# Fitting a helical minibinder to the sheet of an HMA domain

The surface this binder covered was a valine-rich stretch of β-sheet, bordered by charged and polar side chains, an acidic loop and the side of a helix. It belonged to an HMA domain-containing protein from Methylocystaceae, and the 80-residue minibinder lay against it with helices 1 and 3. All structures and binding effects described here were computed, and none was measured.

Target sequence: MIVLDVSGMTCDGCSKSVQSALSARDPDAVVVVNRVARRVSADTTLTAEEAIAAIEAAGYDAQLAVTG

Starting binder: GPGGPMNLEQAEEVLMQYLKQFRAAAKQGDPERVEQLRRQAMDELQRRNPELARQYAEYIEQLYEYFKARAEAQRAAMNQ

Each mutant was built on, and compared with, the best design up to that point, which I call the template. Substitutions always refer to the binder, and they were carried forward only where stated.

## The valine strand and its borders

The first mutant was p.Leu15Ala + p.Tyr56Phe. Leu15, in helix 1, rested against target Val32, while Tyr56, in helix 3, only grazed target Val32, Val33 and Asn34. The mutant scored below the template. Both new side chains barely reached Val32. Alanine may have been too short to cover that valine, although the missing tyrosine hydroxyl could also have mattered.

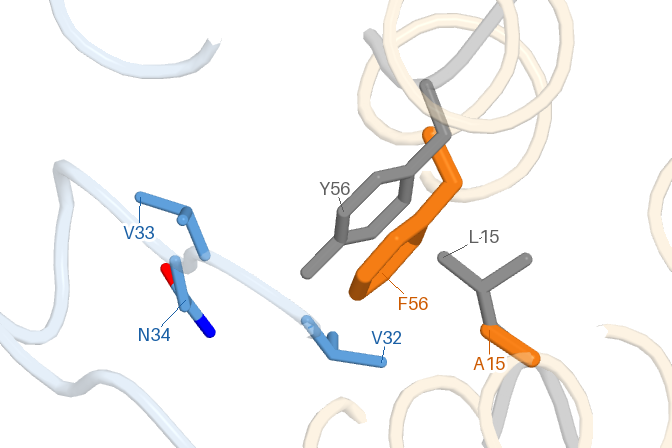
The p.Leu15Ala + p.Tyr56Phe sites by target Val32, Val33 and Asn34, with old side chains gray, new ones orange and target residues blue. Only one of the repeated predictions is pictured each time, with dashes for its possible hydrogen bonds; some don't hold up in repeat predictions, and the text doesn't count them.

In p.Leu8Gln + p.Leu19Lys, two helix 1 leucines became polar. Leu8 had touched target Asn34, and Leu19 had sat on target Val30. Computed binding went down sharply. The binder could not be placed with confidence, so there were no new contacts to interpret. One plausible cost was pressing a charged lysine against a nonpolar valine.

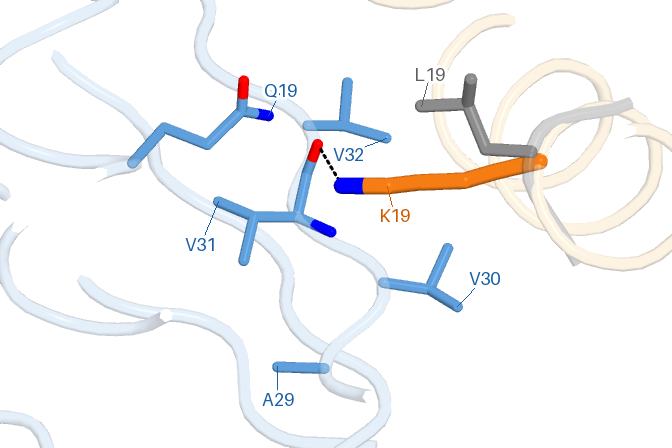
The p.Leu19Lys site with target Gln19 and Ala29 through Val32.

Next came p.Leu19His + p.Tyr59Asn. Leu19 covered target Val30, while Tyr59 of helix 3 spanned target Ser15, Gln19 and Val31 through Val33, hydrogen-bonding to the Val31 backbone. The predicted effect was negative. His19 still met Val30, and Asn59 bonded to the Val33 backbone, but the ring's broad packing was gone. A small amide probably could not fill the space between the target's helix and strand, and the more polar histidine may have added to the loss.

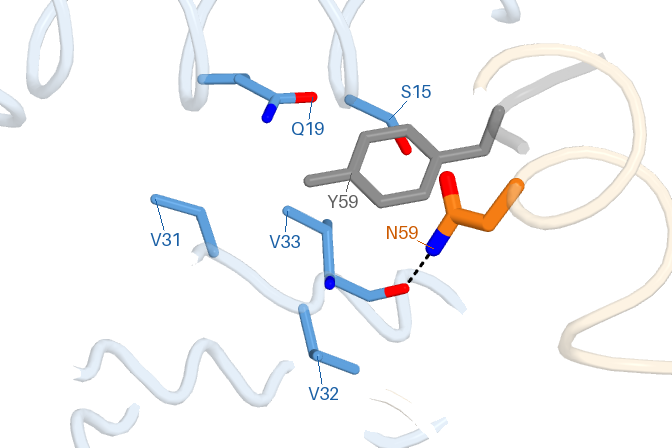
The p.Tyr59Asn site with target Ser15, Gln19 and Val31 through Val33.

The mutant p.Glu12Tyr + p.Arg70Met replaced two charged residues. Glu12 in helix 1 had a salt bridge to target Arg39, lay against Val32 and Asn34, and hydrogen-bonded to the latter. Arg70 in helix 3 touched target Pro27 and paired with Asp28. This design was inferior by the score. Tyr12 kept the packing and the hydrogen bond, while Met70 only brushed the loop, so the lost salt bridges were the likely cause.

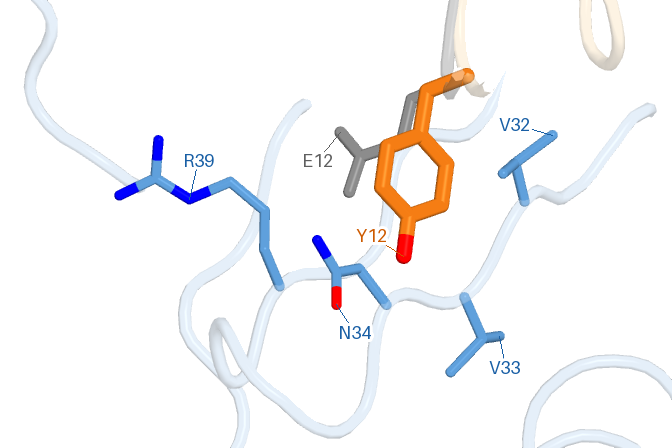
The p.Glu12Tyr site beside target Val32, Asn34 and Arg39.

With p.Glu12Trp + p.Tyr56Met, the partner of target Arg39 changed again, along with the tyrosine that skimmed target Val32 through Asn34. Computed binding went down. Trp12 lay along that same stretch, and Met56 had no stable contact. A large ring apparently did not make up for the lost charge pair and hydrogen bond, though Met56 may have shared the blame.

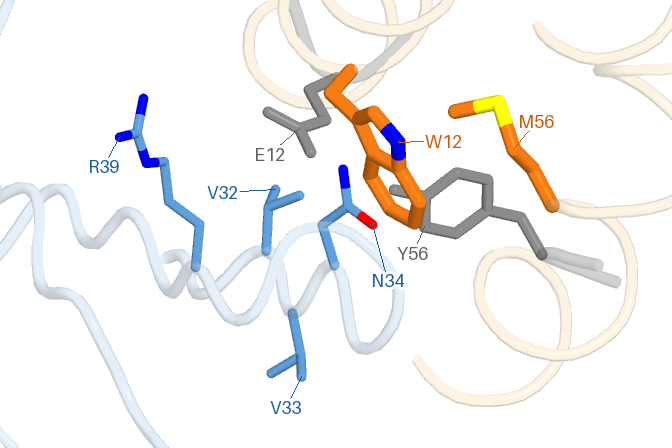
The p.Glu12Trp + p.Tyr56Met sites near target Val32 through Asn34 and Arg39.

The pair p.Leu15Val + p.Leu63Met altered the leucine on target Val32 and a helix 3 leucine on target Gln19. It scored above the template and took its place, so both substitutions were carried forward. Val15 and Met63 kept the same partners. Elsewhere, binder Leu8 and Glu12 gained packing against target Arg39 and binder Met16 against target Asp43, while Glu12 gave up its Val32 contact and Asn34 hydrogen bond. Helix 1 may have settled into a better position, but neither substitution could be credited alone.

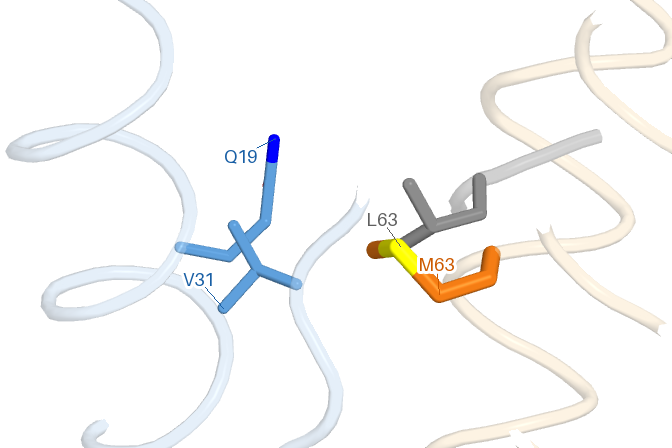
The p.Leu63Met site with target Gln19 and Val31.

## Helix 1 across the face of the sheet

The middle of helix 1 changed in p.Met16Phe + p.Leu19Arg. Met16 had spread over target Met1, Val30, Val32 and Ser41 through Asp43, with Leu19 beside it on Val30. The mutant scored below the new template. Both replacements kept those partners, but binder Lys20 lost its packing on target Asp43, and binder Arg23 its bond to the target Asp28 backbone. A rigid ring, or a charge over Val30, may have disturbed these neighbors.

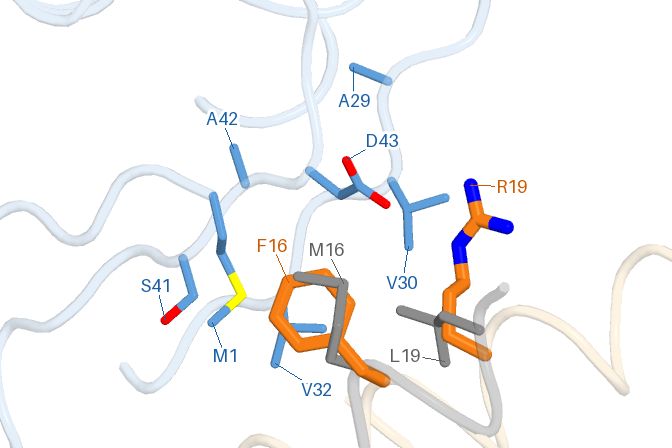
The p.Met16Phe + p.Leu19Arg sites over target Met1, Val30, Val32 and Ser41 through Asp43.

In p.Leu8Phe + p.Arg23Gly, the outgoing leucine touched target Ala37 and Arg39. The outgoing arginine lay on target Val30, bonded to the Asp28 backbone and formed a salt bridge with Asp43. The predicted effect was strongly negative. Phe8 kept its partners and added Asn34, whereas Gly23 held nothing. Glycine removed a polar anchor and probably loosened the helix, but the bulkier Phe8 could have been costly too.

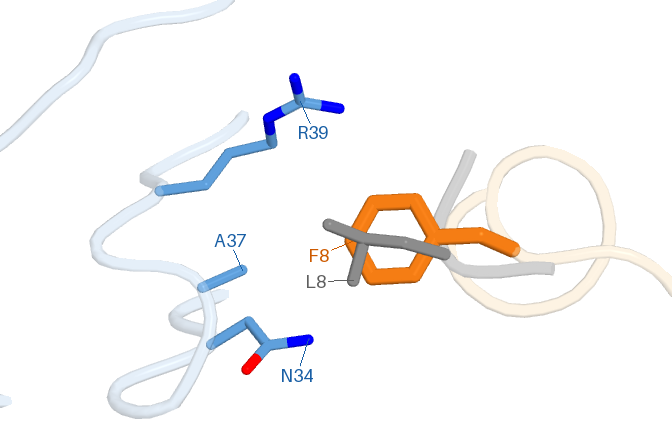
The p.Leu8Phe site with target Asn34, Ala37 and Arg39.

The following mutant, p.Met16Arg + p.Gln55Glu, replaced the broadly packed methionine and a helix 3 glutamine that hydrogen-bonded to target Asn34 and touched Val36. Computed binding was essentially unchanged, and the template stayed. Arg16 reached only target Met1 and Val32, and Glu55 barely met Val36. New packing by binder Arg23 and Lys27 on target Asp28, and by binder Tyr66 on target Ser23, may have offset those losses.

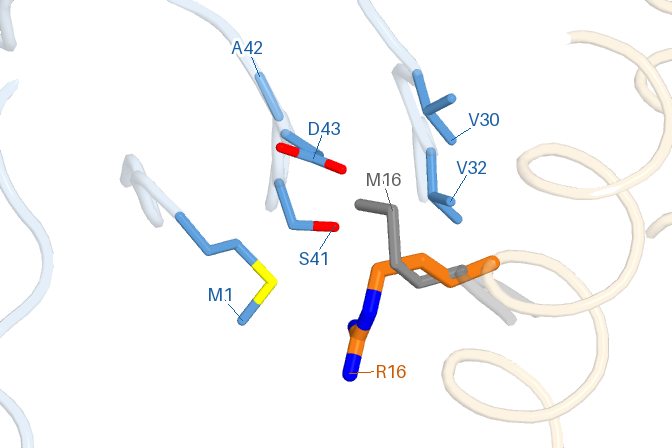
The p.Met16Arg site over target Met1, Val30, Val32 and Ser41 through Asp43.

Both residues replaced in p.Leu19Gly + p.Arg23Lys had rested on target Val30, and the arginine also held target Asp28 and Asp43. The result was inferior by the score. Gly19 hardly reached Val30. Lys23 kept that valine and the Asp28 backbone bond but lacked the Asp43 salt bridge. Uncovering Val30 and placing glycine within a helix were both plausible penalties.

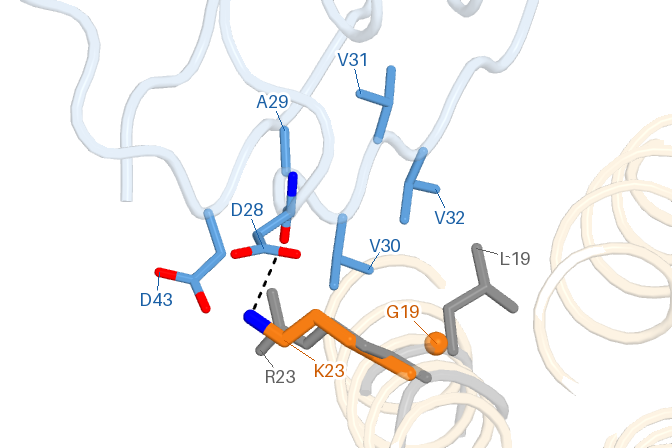
The p.Leu19Gly + p.Arg23Lys sites with target Asp28 through Val32 and Asp43.

The substitutions p.Leu8Val + p.Leu19Ile kept aliphatic side chains where the leucines had met target Ala37 and Arg39, and target Val30, respectively. This mutant scored far below the template. Ile19 stayed on Val30, but Val8 was left with a glancing touch on Asn34. Hydrophobicity alone seemed insufficient: valine has less reach than leucine, and both replacements are β-branched, which can change how they fit on a helix.

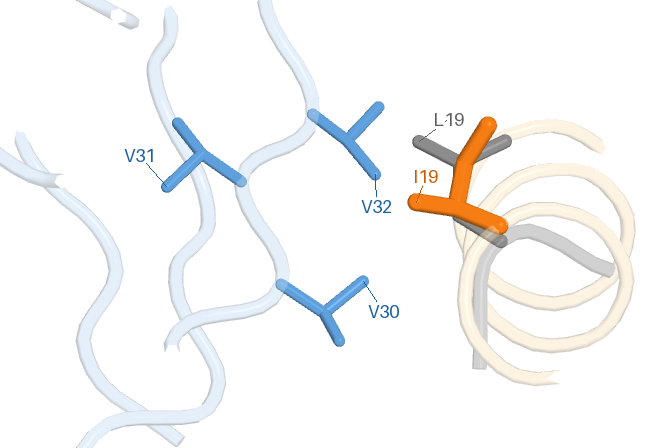
The p.Leu19Ile site against target Val30, Val31 and Val32.

## The acidic edge beside target Val30

In p.Arg23Lys + p.Gln55Val, the arginine linking target Asp28, Val30 and Asp43 was replaced together with the glutamine on target Asn34 and Val36. The predicted effect was about neutral, and the template was retained. Lys23 kept only the Asp28 backbone bond, and Val55 just grazed Asn34. Lysine therefore looked tolerable here, which pointed to Gly19 as the likelier problem in the earlier Lys23 mutant.

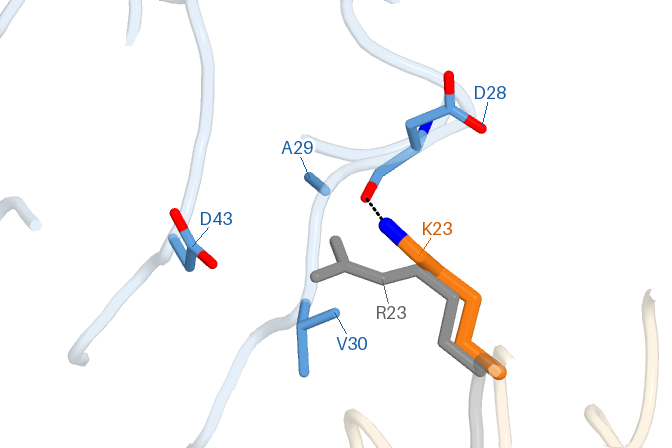
The p.Arg23Lys site near target Asp28, Val30 and Asp43.

Two tyrosines entered helix 1 with p.Val15Tyr + p.Lys20Tyr. Val15 had touched target Val32, and Lys20 had lain across target Val30 and Asp43, forming a salt bridge with the aspartate. Computed binding went down steeply. The rings kept those partners, but the salt bridge became a hydrogen bond, and binder Leu8 came away from target Ala37 and Arg39. The added bulk may have levered that end of the helix out of position.

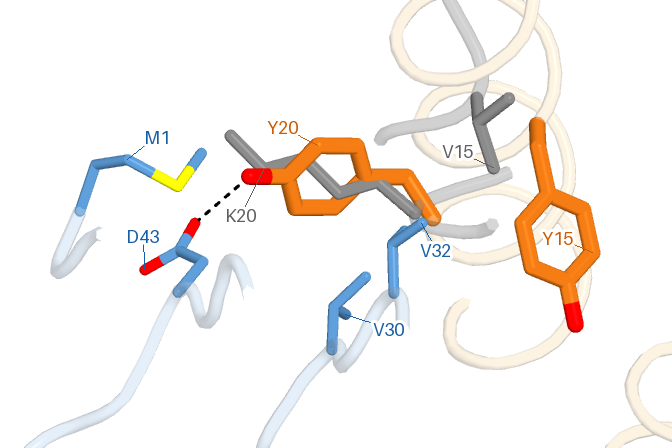
The p.Val15Tyr + p.Lys20Tyr sites with target Met1, Val30, Val32 and Asp43.

The mutant p.Leu19Tyr + p.Lys20Phe changed adjacent residues on target Val30, including the lysine paired with target Asp43. By the score it was far inferior. Both rings touched Val30, but Phe20 did not engage Asp43. Binder Arg23 also lost Val30 and its Asp43 salt bridge, and binder Lys27 lost its bridge to target Asp28. The rings likely disrupted charge pairing along this whole edge.

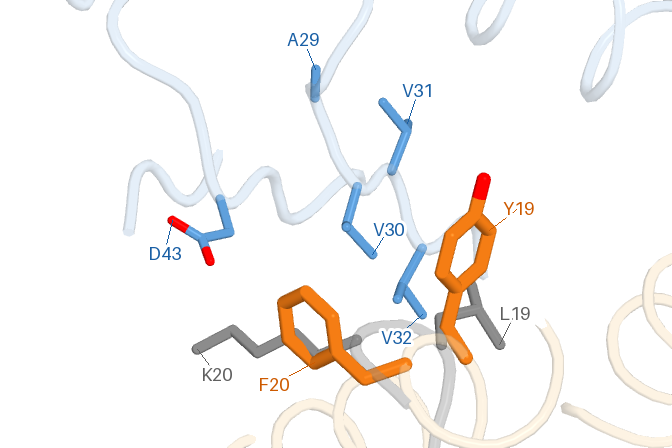
The p.Leu19Tyr + p.Lys20Phe sites by target Ala29 through Val32 and Asp43.

In p.Leu19Tyr + p.Tyr66Phe, the leucine on target Val30 changed alongside a helix 3 tyrosine that lightly touched target Gln19, Ser23 and Pro27. It scored below the template. Tyr19 met Val30, and Phe66 made no lasting contact. Binder Arg23 again lost Val30 and its bridge to target Asp43, suggesting that Tyr19 crowded it in both mutants. Keeping Lys20 may have made this drop the milder one.

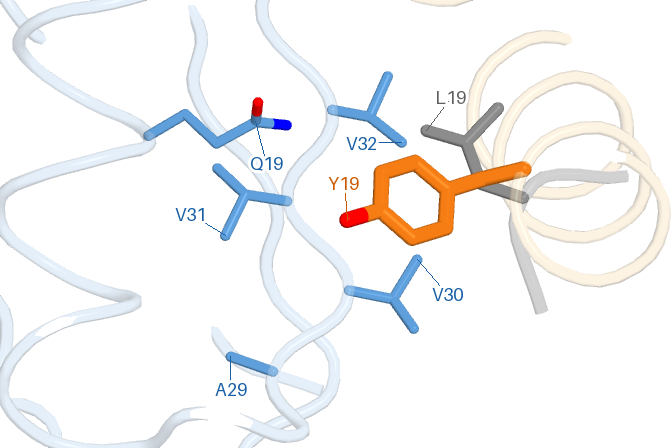
The p.Leu19Tyr site with target Gln19 and Ala29 through Val32.

## The rim, from the target's helix to its Arg39

Little direct contact was involved in p.Phe22Met + p.Gln62Asp. Phe22 in helix 1 had no stable target partner, and Gln62 in helix 3 only skimmed target Asp12, Ser15 and Lys16. Computed binding went up, and this mutant became the template. Met22 also stayed clear of the target, and Asp62 barely reached Lys16. Elsewhere, binder Arg23 gained a salt bridge to target Asp28 and binder Tyr59 gained packing on target Gln19. The substituted residues' own contacts did not explain the gain, though a small shift between the binder's helices was possible.

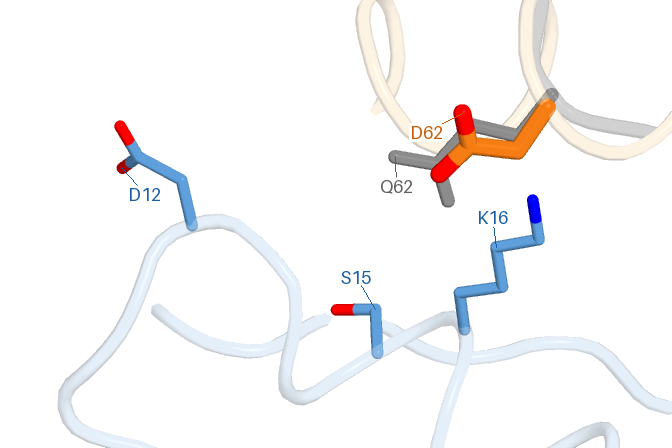
The p.Gln62Asp site near target Asp12, Ser15 and Lys16.

On that template, p.Leu8Phe + p.Val15Met enlarged the leucine on target Ala37 and Arg39 and the valine on target Val32. The predicted effect was large and negative. Phe8 moved to target Val36, while Met15 stayed on Val32. Binder Arg23 lost its salt bridge to target Asp28, and binder Gln55 its hydrogen bond to target Asn34. The extra volume probably shifted the whole binder.

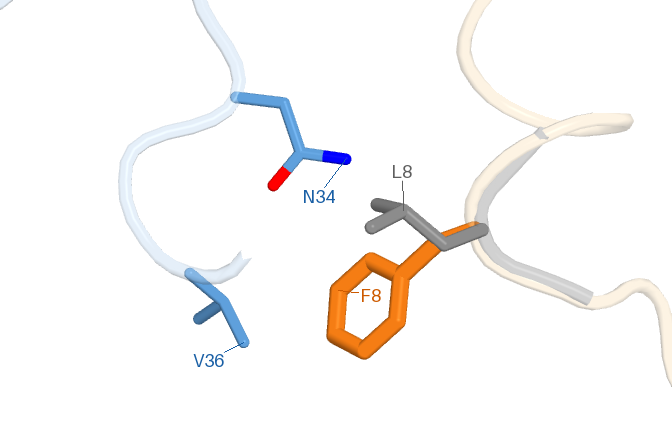
The p.Leu8Phe site by target Asn34 and Val36, with the old binder laid onto the new pose.

The pair p.Glu12Tyr + p.Tyr66Glu replaced the glutamate bridged to target Arg39 and the tyrosine loosely facing target Gln19, Ser23 and Pro27. It scored below the template. Tyr12 lay on target Val3 and Ser41, Glu66 formed a salt bridge with target Lys16, and binder Leu8 lost touch with Arg39. As with the earlier aromatics at position 12, giving up the Arg39 charge pair was a likely cost.

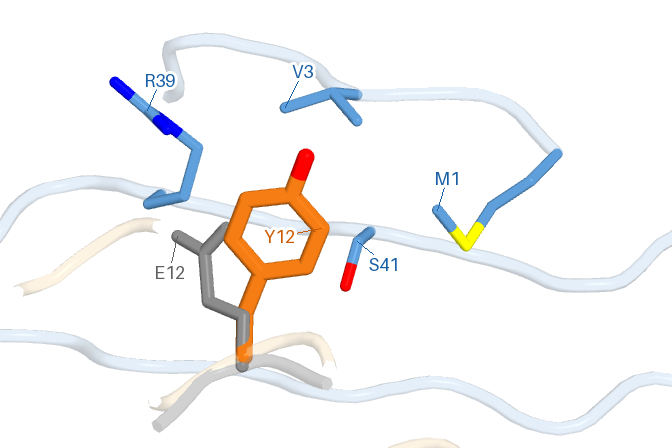
The p.Glu12Tyr site with target Met1, Val3, Arg39 and Ser41.

In p.Leu8Phe + p.Leu19Phe, rings replaced the leucine on target Ala37 and Arg39 and the leucine on target Val30. Computed binding went down by a wide margin. Phe8 touched Asn34 and Ala37, and Phe19 covered Val30 and Val32. However, binder Met16 withdrew from target Ala42 and Asp43, and binder Arg23 lost its bridge to target Asp28. The rings seemed to gain contact at their neighbors' expense.

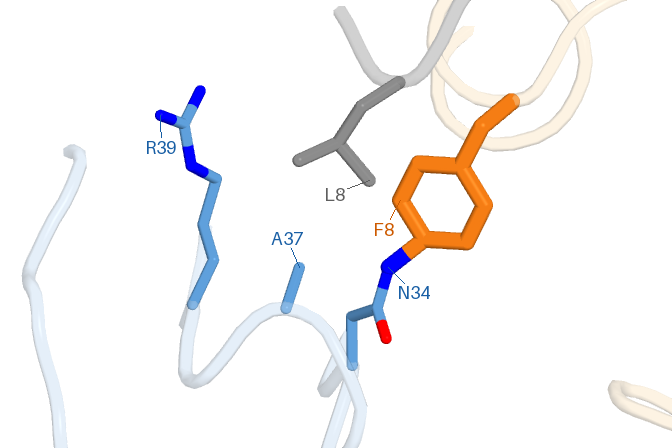
The p.Leu8Phe site beside target Asn34, Ala37 and Arg39.

## The interface as a whole

The best design carried p.Leu15Val + p.Phe22Met + p.Gln62Asp + p.Leu63Met. It scored far above the starting binder, and its interface was predicted with confidence.

Final binder: GPGGPMNLEQAEEVVMQYLKQMRAAAKQGDPERVEQLRRQAMDELQRRNPELARQYAEYIEDMYEYFKARAEAQRAAMNQ

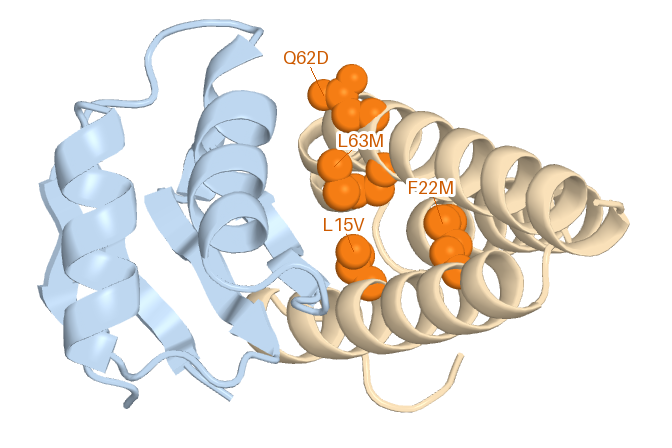
The final complex, with the target pale blue, the binder pale orange and side chains that differ from the start as orange spheres.

Because substitutions always came in pairs, preferences at single positions remained inferences. On the sheet, the predictions favored moderately sized nonpolar side chains: binder Leu8 against target Ala37 and Arg39, Val15 on target Val32, and Leu19 on target Val30. Every mutant that replaced Leu19 scored below its template, and every one that replaced Leu8 scored far below. Binder Met16 covered much of the sheet, although arginine was tolerated there in one pairing. From helix 3, Tyr59 supplied a ring between the target's helix and strand and a hydrogen bond to the target Val31 backbone, with Met63 alongside on target Gln19.

Around that core, the predictions favored complementary charges, with binder Glu12 facing target Arg39 and binder Lys20, Arg23 and Lys27 facing the acidic edge formed by target Asp28 and Asp43. Position 55 appeared permissive, and position 23 could accept lysine. The changes they disfavored were aromatic rings at binder positions 8, 12, 15, 19 and 20, glycine within helix 1, polar or β-branched replacements for Leu8 and Leu19, and a small polar residue in place of Tyr59.